Antibody Fv design against a glycosyl hydrolase family 31 C-terminal domain

The binder covers a patch of strands and loops on a bacterial protein containing a glycosyl hydrolase family 31 C-terminal domain. The strands offer aliphatic side chains, a tyrosine and several lysines, while one loop carries two aspartates and another an arginine.

Target sequence: MICSLDFYFPGQGFESVNNQFMLGETILVAPVDKKESSRTVVLPKGKWLADDGKIYKGGKTYNMEVPLNRLPYFVLVK

Starting Fv, VH and VL: VH: EVQLQQSGAELARPGASVKLSCKASGYTFTDYVMQWVKQRPGQGLEWIGAIIPINDYARYIQNFKGKATLTADKSSSTAYMQLSSLASEDSAVYYCARLSRTEDGGTELYWGQGTSVTVSS VL: DIVMTQSPASLSMAIGEKVTIRCITSTDVYQRLNWYQQKPGEPPKLLISEGSTLAPGVPSRFSSSGYGTDFVFTIENMLSEDVADYYCLQHLGLPLTFGGGTKLEIK

Here is the predicted structure of the unmutated complex.
Amino acid sequence: MICSLDFYFPGQGFESVNNQFMLGETILVAPVDKKESSRTVVLPKGKWLADDGKIYKGGKTYNMEVPLNRLPYFVLVK
Amino acid sequence: EVQLQQSGAELARPGASVKLSCKASGYTFTDYVMQWVKQRPGQGLEWIGAIIPINDYARYIQNFKGKATLTADKSSSTAYMQLSSLASEDSAVYYCARLSRTEDGGTELYWGQGTSVTVSS
Amino acid sequence: DIVMTQSPASLSMAIGEKVTIRCITSTDVYQRLNWYQQKPGEPPKLLISEGSTLAPGVPSRFSSSGYGTDFVFTIENMLSEDVADYYCLQHLGLPLTFGGGTKLEIK
């Protein structure tokens, strides 16, 4: 089931985040919806495993390089 | 460029412990999660767990809690898995692996060469 | 955990025949499914990523289709070098999970 970040992480300022989604409680997806080489990704608190194997500390917003046709995703590890 | 070089084959007796190593090169070791997979002879592949090298936080599938212990040495860029209380069902090839991006922007699991563990009496 | 049901468990095919292997997932994995080939004494080798994308250097007789929960892997015109074990892998979530494998042999 696809849901907003605010659904799973309520009251943390995610009410206006509409370009990122949750697949269940642990998977965050940040699709590219513009023809740009990068986008911002908001990660809630936790430790997140990215689709390239990299670990990210949550509670931050990142600017990431995203080639067209890539669907960046993050799995909550901790 | 990424390389995962695993330690050599282990022969052990029941009840013993072994510590397997996986030396990483070609990337910043502390930035990436290391994963471990088991394959018994003639059997399928089974995920064991993963470790975040910067803080040694490890996550395991239930079957391996108490059996496997994952650690990392940041200074040598080496991940370790200790297997305790060895029994015949622990005879397997053990792989370290990490997720990596393919040239087409997809995701693959990049594998070490594997370490064979044989438990015999 | 995402359960992967791979069929058949073993398959004997003559050279030149079409090989078909199916992987069914317990939940929607979108395109996050890869296919690996494994020969004795070697680690798994990537054949197909993201449901259908052929890895570099992999012959075009290998293909896969599907999205969501039902994926079909195909070898057109089997060759003797295709004798191996084959596995599907989902990389949508942790734990990573694998199909039970398909042992492919020459008839």
């Amino acid at each position: 089931m696809i849901c907003s970040l605010d659904f799973y992480f309520p009251g943390q300022g995610f009410e206006s985040v509409n370009n990122q989604f949750m697949l269940g409680e642990t998977i965050l997806v940040a699709p590219v919806d513009k023809k740009e080489s990068s986008r911002t990704v908001v990660l809630p608190k936790g430790k997140w495993l990215a689709d390239d194997g990299k670990i990210y500390k949550g509670g931050k917003t990142y600017n990431m390089e995203v080639p067209l046709n890539r669907l960046p995703y993050f799995v909550l590890v901790k | 460029e990424v390389q995962l070089q695993q330690s050599g084959a282990e022969l052990a007796r029941p009840g013993a412990s072994v510590k397997l190593s996986c030396k990483a090169s070609g990337y910043t070791f502390t930035d990436y999660v290391m994963q471990w997979v088991k394959q018994r002879p003639g059997q399928g592949l089974e995920w064991i767990g993963a470790i975040i090298p910067i803080n040694d936080y490890a996550r395991y599938i239930q079957n391996f809690k108490g059996k496997a212990t994952l650690t990392a040495d940041k200074s040598s860029s080496t991940a370790y898995m200790q297997l305790s209380s060895l029994a015949s069902e622990d005879s397997a090839v053990y792989y370290c692996a990490r997720l990596s991006r393919t040239e087409d922007g997809g995701t693959e699991l990049y594998w070490g060469q594997g370490t064979s563990v044989t438990v015999s009496s | 955990d995402i359960v992967m049901t791979q069929s058949p468990a073993s398959l004997s095919m003559a050279i030149g025949e079409k090989v078909t292997i199916r992987c069914i997932t317990s939940t929607d994995v979108y395109q996050r499914l890869n296919w690996y080939q494994q020969k004795p004494g070697e680690p798994p080798k990537l054949l197909i990523s993201e449901g259908s994308t052929l890895a570099p250097g992999v012959p075009s007789r290998f293909s896969s289709s599907g999205y969501g929960t039902d994926f079909v892997f195909t070898i057109e015109n089997m060759l003797s070098e295709d004798v191996a074990d084959y596995y599907c892998l989902q990389h949508l979530g942790l734990p990573l999970t694998f199909g039970g494998g398909t042992k492919l042999e020459i008839k």

Residues are numbered sequentially along each chain. All structures are models, and computation rather than experiment decides whether a change strengthens, weakens or maintains binding. Each step makes replacements in the reference, the best design so far, which is initially the starting Fv.

Step 1. VH Val33Ile with VL Leu92Lys ranks far worse than the reference. VH Val33, in CDR-H1, rests against target Leu49 and Ile55 and shares a backbone hydrogen bond with target Gly53, while VL Leu92, in CDR-L3, lies against target Ile27. The variant has no reliable placement, so neither the added bulk nor the new charge can be singled out.

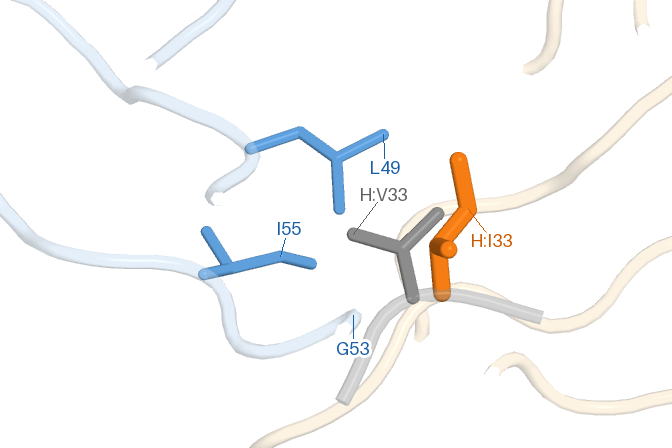
VH Val33Ile beside target Leu49, Gly53 and Ile55, with the old side chain gray, the new one orange and target residues blue. In every panel, a dashed line is a polar contact in that particular model; the discussion ignores those that don't recur across predictions.

Step 2. VH Arg101Thr and Thr107Val, both in CDR-H3, score far below the reference. VH Arg101 forms salt bridges with target Asp51 and Asp52, despite lying near the like charge of target Arg70, and VH Thr107 hydrogen-bonds to the backbone of target Asp51. The new complex is uncertain, but losing both a charge and a hydroxyl plausibly leaves the acidic loop without partners.

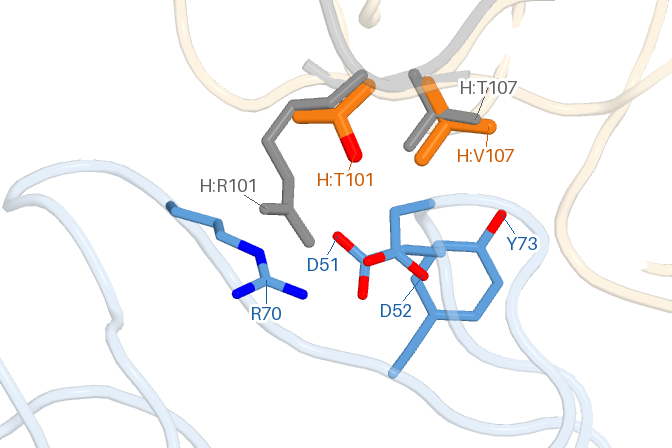
VH Arg101Thr and Thr107Val, laid onto the earlier design's pose, with target Asp51, Asp52, Arg70 and Tyr73.

Step 3. With VH Leu99His and VL Leu94Met, the Fv is predicted to bind much worse. Both leucines, in CDR-H3 and CDR-L3, contact target Leu49, and VL Leu94 also reaches target Val75. A polar histidine may suit this greasy spot poorly, though no dependable model emerges and the methionine could also be responsible.

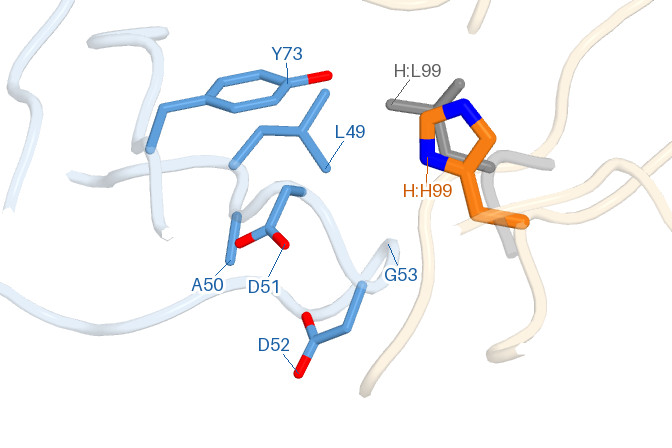
VH Leu99His with target Leu49, Asp51, Asp52 and Tyr73.

Step 4. VH Tyr57Asp, in CDR-H2, ranks better and becomes the reference. The tyrosine lies against target Val77 and Lys78, whereas the aspartate forms a salt bridge with target Lys47. An acid appears to suit this lysine-rich edge better than a ring.

Other contacts shift too. VH Arg59 moves its hydrogen bond from the backbone of target Leu76 to that of Lys78, VH Ile52 loses touch with target Lys47, and VH Arg101 gives up its bridge to target Asp51.

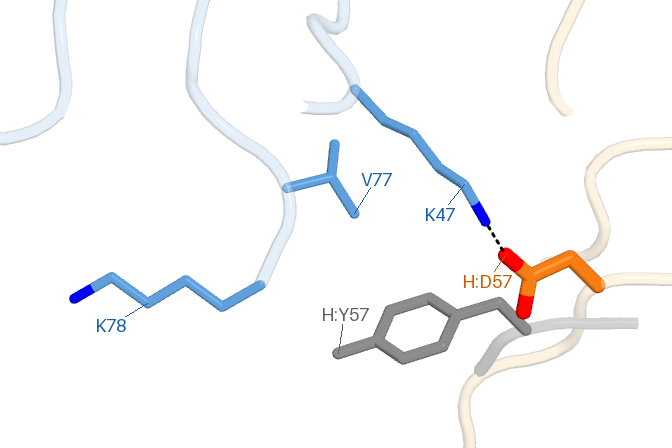
VH Tyr57Asp with target Lys47, Val77 and Lys78.

Step 5. VH Thr107Ser together with VL Arg32Lys scores far below the reference. VH Thr107 bonds to the backbone of target Asp51, and VL Arg32, in CDR-L1, leans on target Tyr73. The replacements keep the hydroxyl and the charge, yet the variant cannot be placed with confidence. Exact shape may matter at one or both sites.

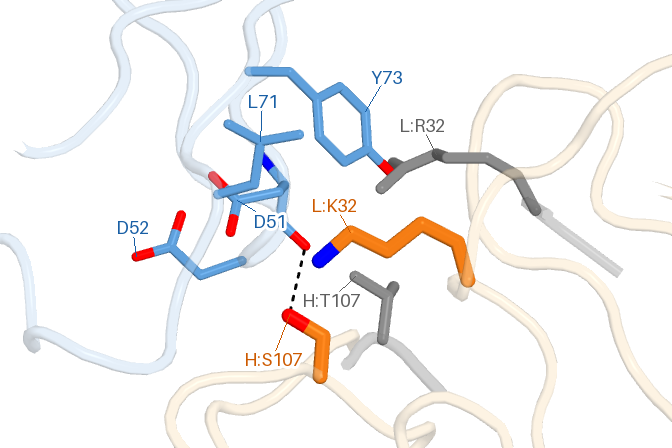
VL Arg32Lys and VH Thr107Ser with target Asp51, Asp52, Leu71 and Tyr73.

Step 6. VL Leu92Arg alone ranks far worse. It puts a long, charged side chain where leucine meets target Ile27, and the modelled complex becomes unreliable. In this background, the nonpolar contact may be hard to give up.

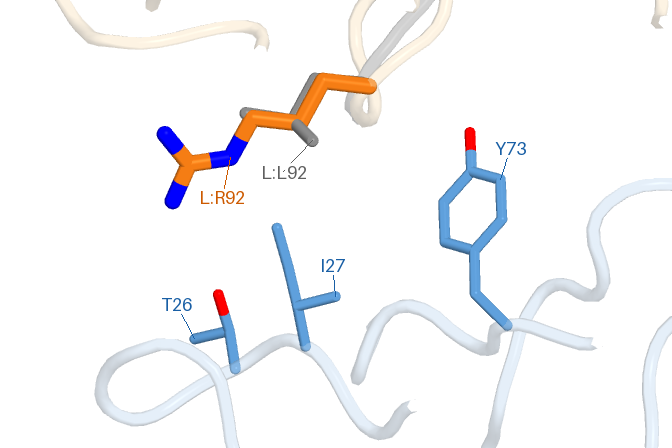
VL Leu92Arg with target Thr26, Ile27 and Tyr73.

Step 7. Predicted binding is much worse with VH Asp104Gly and Thr107Ile. VH Asp104 only grazes target Asn69, but isoleucine cannot reproduce the threonine hydroxyl's bond to the backbone of target Asp51, and glycine may loosen CDR-H3. Both explanations are tentative, since the variant's position is unresolved.

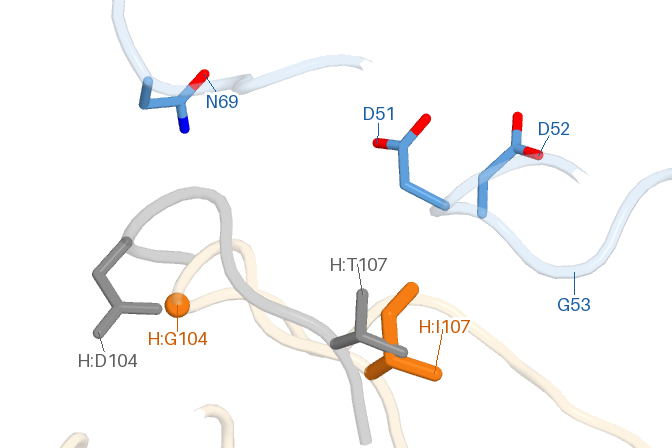
VH Thr107Ile and Asp104Gly with target Asp51, Asp52, Gly53 and Asn69.

Step 8. VH Ser100Gln and Thr107Ile, combined with VL Gln31Arg and Arg32Tyr, score far below the reference. VH Ser100, in CDR-H3, only brushes the acidic loop, and VL Gln31 has no lasting target contact. The other two replacements alter the partners of target Asp51 and Tyr73, making them likelier causes, although no trustworthy structure confirms this.

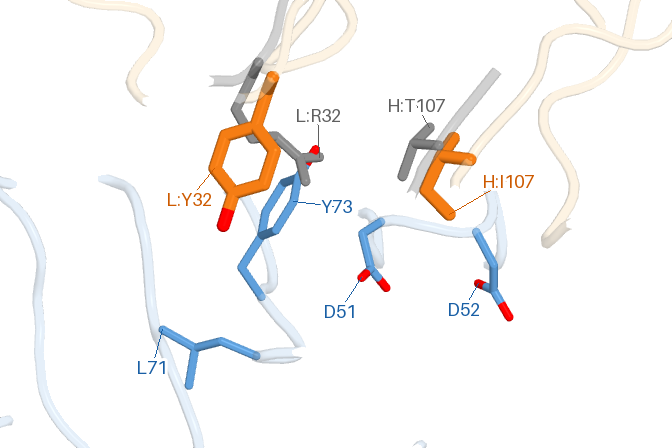
VL Arg32Tyr and VH Thr107Ile with target Asp51, Asp52, Leu71 and Tyr73.

Step 9. VH Arg59Trp with Ser100Met is predicted to bind better, and both enter the reference. In CDR-H2, tryptophan keeps the arginine's contacts with target Val77 and Lys78 but drops the hydrogen bond to the latter's backbone. Its broad ring may cover them better while removing a positive charge near the lysines. The methionine, like the serine, hardly reaches target Asp51 and Asp52. Contacts point to the tryptophan, but neither replacement is tested alone.

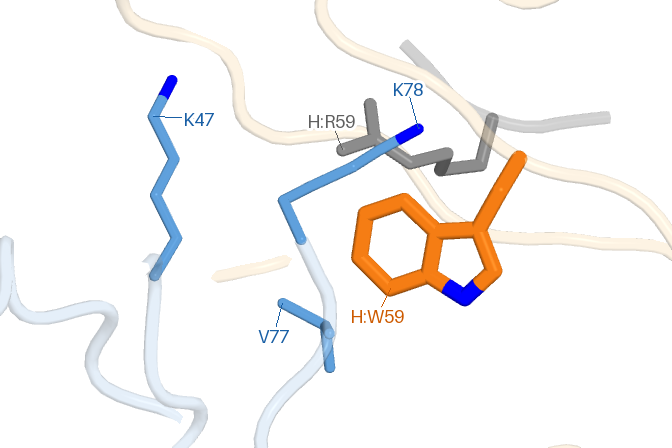
VH Arg59Trp with target Lys47, Val77 and Lys78.

Step 10. VH Asp31Phe, in CDR-H1, ranks worse. Both residues lie against target Lys54 and make the same backbone hydrogen bond with target Ile55, so the contacts do not explain the drop. Losing a negative charge beside a lysine is a possible reason.

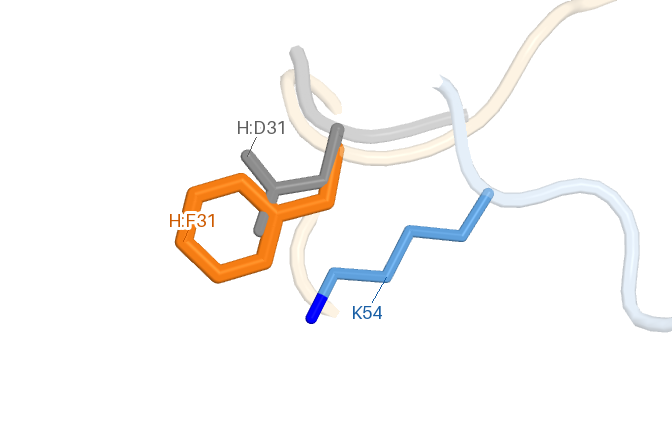
VH Asp31Phe with target Lys54.

Step 11. VH Val33Leu with Asp104Asn scores about level with the reference, which stays unchanged. Leucine retains the valine's contacts with target Leu49 and Ile55 and its backbone bond to target Gly53. Asparagine remains at the fringe, near target Asn69. The pair seems tolerated because it preserves what is already there.

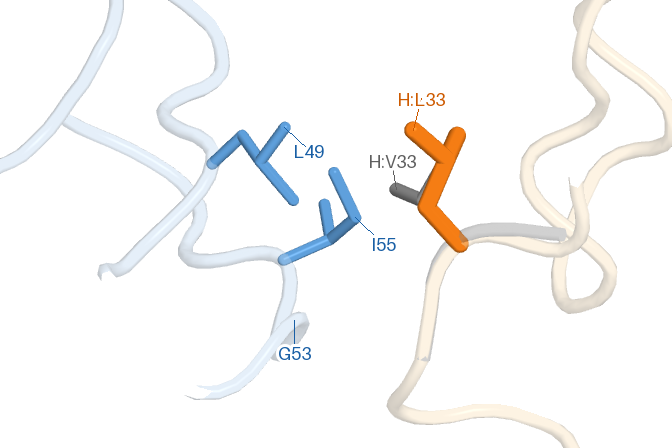
VH Val33Leu with target Leu49, Gly53 and Ile55.

Step 12. VH Tyr32Thr, Asp57Pro and Gly105Lys, along with VL Gln31Glu, rank far worse. In the reference, VH Tyr32 covers target Asp52, Gly53 and Lys54, and VH Asp57 bridges to both target Lys47 and Lys78. The variant, which finds no convincing placement, lacks both ring and acid. It also adds a positive charge near target Arg70, while the VL site has no steady contact to lose. Any of the VH replacements could contribute.

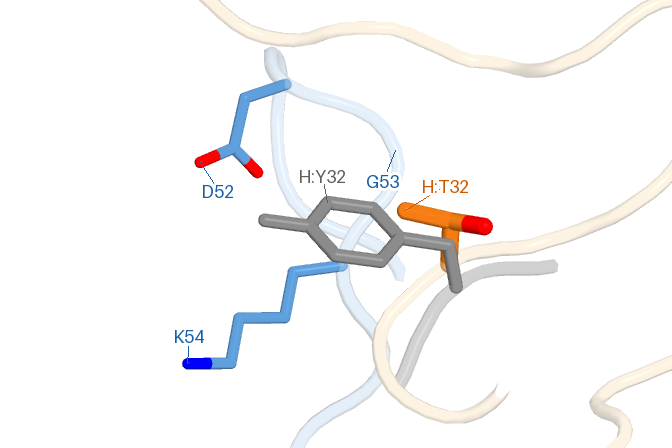
VH Tyr32Thr, laid onto the earlier design's pose, with target Asp52, Gly53 and Lys54.

Step 13. VH Met100Trp plus VL His91Trp is predicted to bind far worse. VL His91, in CDR-L3, hydrogen-bonds to target Tyr73 through both backbone and side chain, whereas VH Met100 only skims the acidic loop. Two bulky rings may crowd the site or disrupt those bonds, but the model is too uncertain to tell.

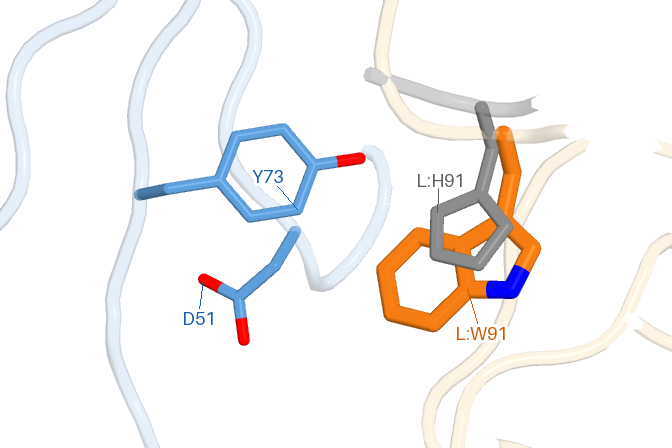
VL His91Trp with target Asp51 and Tyr73.

Step 14. VH Asp31Phe and Val33Gly, with VL Tyr30Trp and Arg32Tyr, score far below the reference. The phenylalanine is already unfavorable alone, and glycine removes the side chain facing target Leu49 and Ile55. In CDR-L1, VL Tyr30 contacts target Leu23, while VL Arg32 meets target Tyr73 and bonds to the backbone of target Leu71. With all four altered, the complex is poorly defined and their shares cannot be separated.

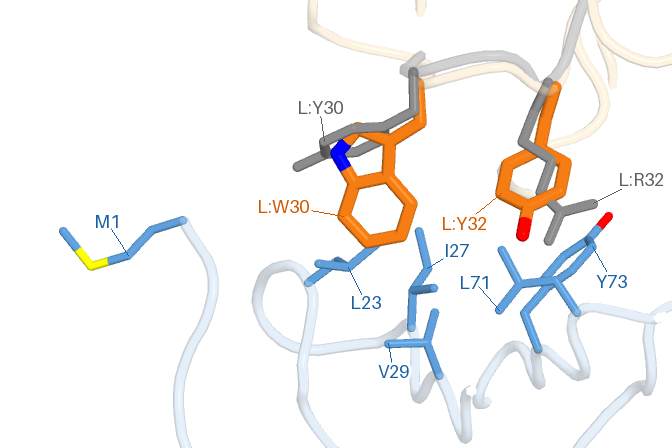
VL Arg32Tyr and Tyr30Trp, laid onto the earlier design's pose, with target Leu23, Ile27, Leu71 and Tyr73.

Step 15. VH Thr30Trp, Tyr32Ile and Leu99Met, together with VL Tyr30Glu, rank much worse. VH Ile32 keeps target Gly53 and Lys54 but loses Asp52, and VL Glu30 scarcely reaches target Leu23. VH Trp30 makes no steady contact where threonine brushes target Ile55.

There are gains as well: VH Met99 presses on target Leu49 and Asp51, which the reference leucine touches only lightly, and VH Asp31 forms a salt bridge with target Lys54. Losing the two tyrosine rings may outweigh them.

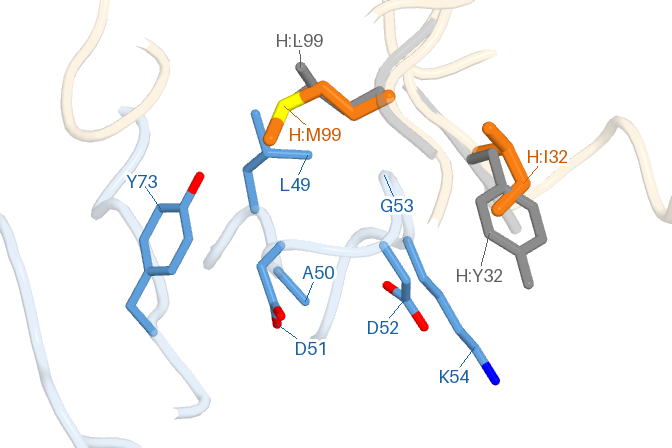
VH Leu99Met and Tyr32Ile with target Leu49, Asp51, Asp52, Gly53 and Lys54.

Step 16. VH Val33Ser alone is predicted to bind far worse. A small polar side chain replaces the one nestled against target Leu49 and Ile55, and the Fv no longer has a reliable position. Given the tolerance of leucine in step 11, this site probably needs nonpolar bulk.

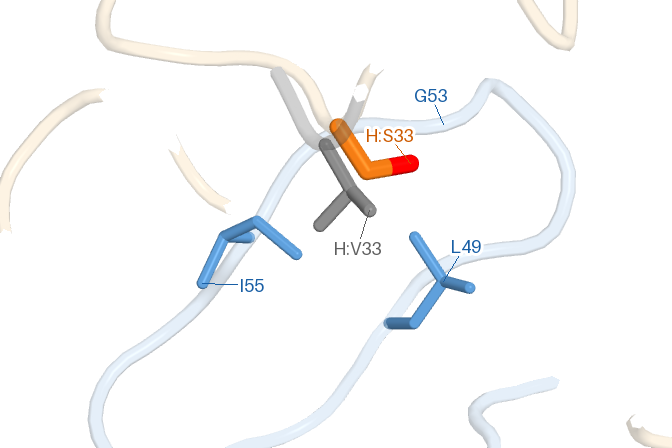
VH Val33Ser with target Leu49, Gly53 and Ile55.

Step 17. VH Asp31Arg, Tyr32Trp, Ile52Tyr and Asn55Glu score far below the reference. VH Arg31 loses the backbone bond with target Ile55 and only grazes target Gly53 and Lys54, perhaps repelled by the lysine. VH Trp32 still covers those two residues and gains a hydrogen bond to the backbone of target Asp52, while VH Arg98 loses its own.

In CDR-H2, VH Tyr52 keeps the contact with target Ile55, and VH Glu55 adds a salt bridge to target Lys47. VH Leu99 also gains contact with target Gly53, and VL Tyr30 with target Leu71. The charge reversal at VH 31 is a plausible cause of the drop, but it is not isolated.

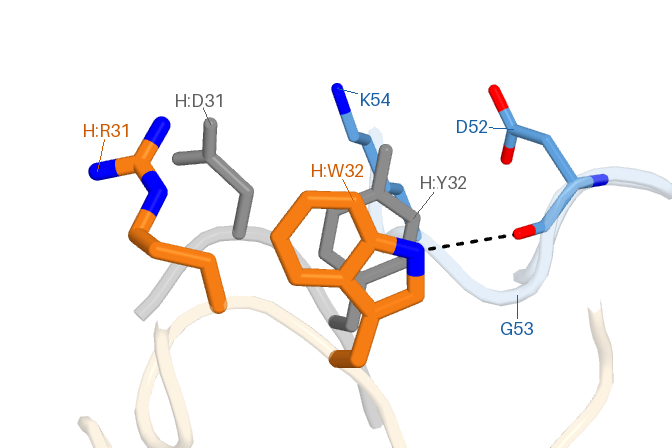
VH Tyr32Trp and Asp31Arg with target Asp52, Gly53 and Lys54.

Step 18. VH Val33Leu, Asn55Asp and Asp104Asn, with VL Leu92Arg, rank better and form the new reference. VH Asp55 turns the asparagine's faint contact with target Lys47 into a salt bridge. VL Arg92 keeps contact with target Ile27 and adds a hydrogen bond from its backbone to target Tyr73.

VH Leu33 and Asn104 preserve their predecessors' contacts and are neutral together in step 11, so the gain probably involves the other two replacements. VL Leu92Arg ranks far worse alone in step 6, which suggests that its effect depends on the rest of the design.

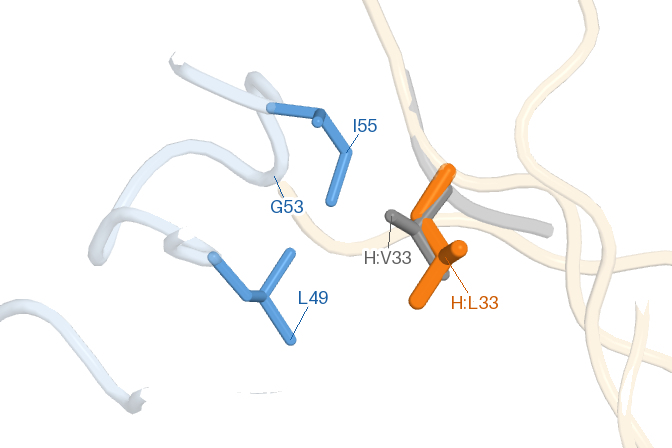
VH Val33Leu with target Leu49, Gly53 and Ile55.

The design from step 18 is the best overall, ranking far better than the start, and its predicted interface is confident. It carries VH Val33Leu, Asn55Asp, Tyr57Asp, Arg59Trp, Ser100Met and Asp104Asn, and VL Leu92Arg.

Final Fv: VH: EVQLQQSGAELARPGASVKLSCKASGYTFTDYLMQWVKQRPGQGLEWIGAIIPIDDDAWYIQNFKGKATLTADKSSSTAYMQLSSLASEDSAVYYCARLMRTENGGTELYWGQGTSVTVSS VL: DIVMTQSPASLSMAIGEKVTIRCITSTDVYQRLNWYQQKPGEPPKLLISEGSTLAPGVPSRFSSSGYGTDFVFTIENMLSEDVADYYCLQHRGLPLTFGGGTKLEIK

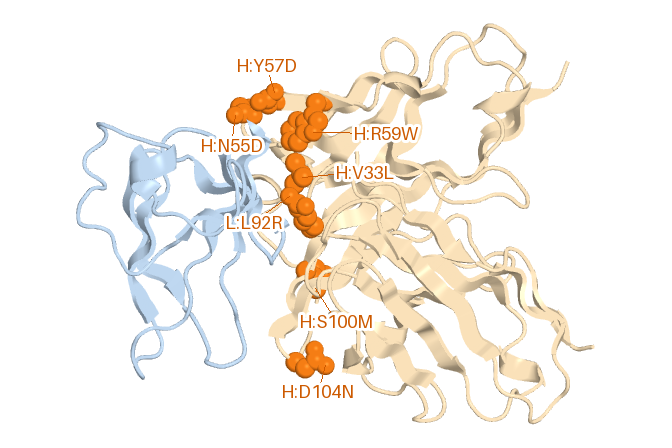
The final complex, with the target pale blue, the binder pale orange and side chains that differ from the start as orange spheres.

The predictions favor acids facing this target's lysines: aspartates at VH 55 and 57 for Lys47, with the latter also reaching Lys78, and aspartate at VH 31 for Lys54. They favor valine or leucine at VH 33 against target Leu49 and Ile55, supported by VH Ile52, VH Leu99 and VL Leu94. Rings at VH 32, VH 59 and VL 30 cover target Asp52 to Lys54, Val77 and Lys78, and Leu23, respectively.

The better-ranked designs also keep VH Arg98, Arg101 and Thr107 at the acidic loop, and VL Arg32 and His91 near target Tyr73, although the evidence for these comes from contacts and combined replacements. Arginine at VL 92 is favored only in the final combination. The predictions argue against a small polar residue at VH 33, against giving up the acid at VH 31, and against trading established contacts for a new salt bridge elsewhere.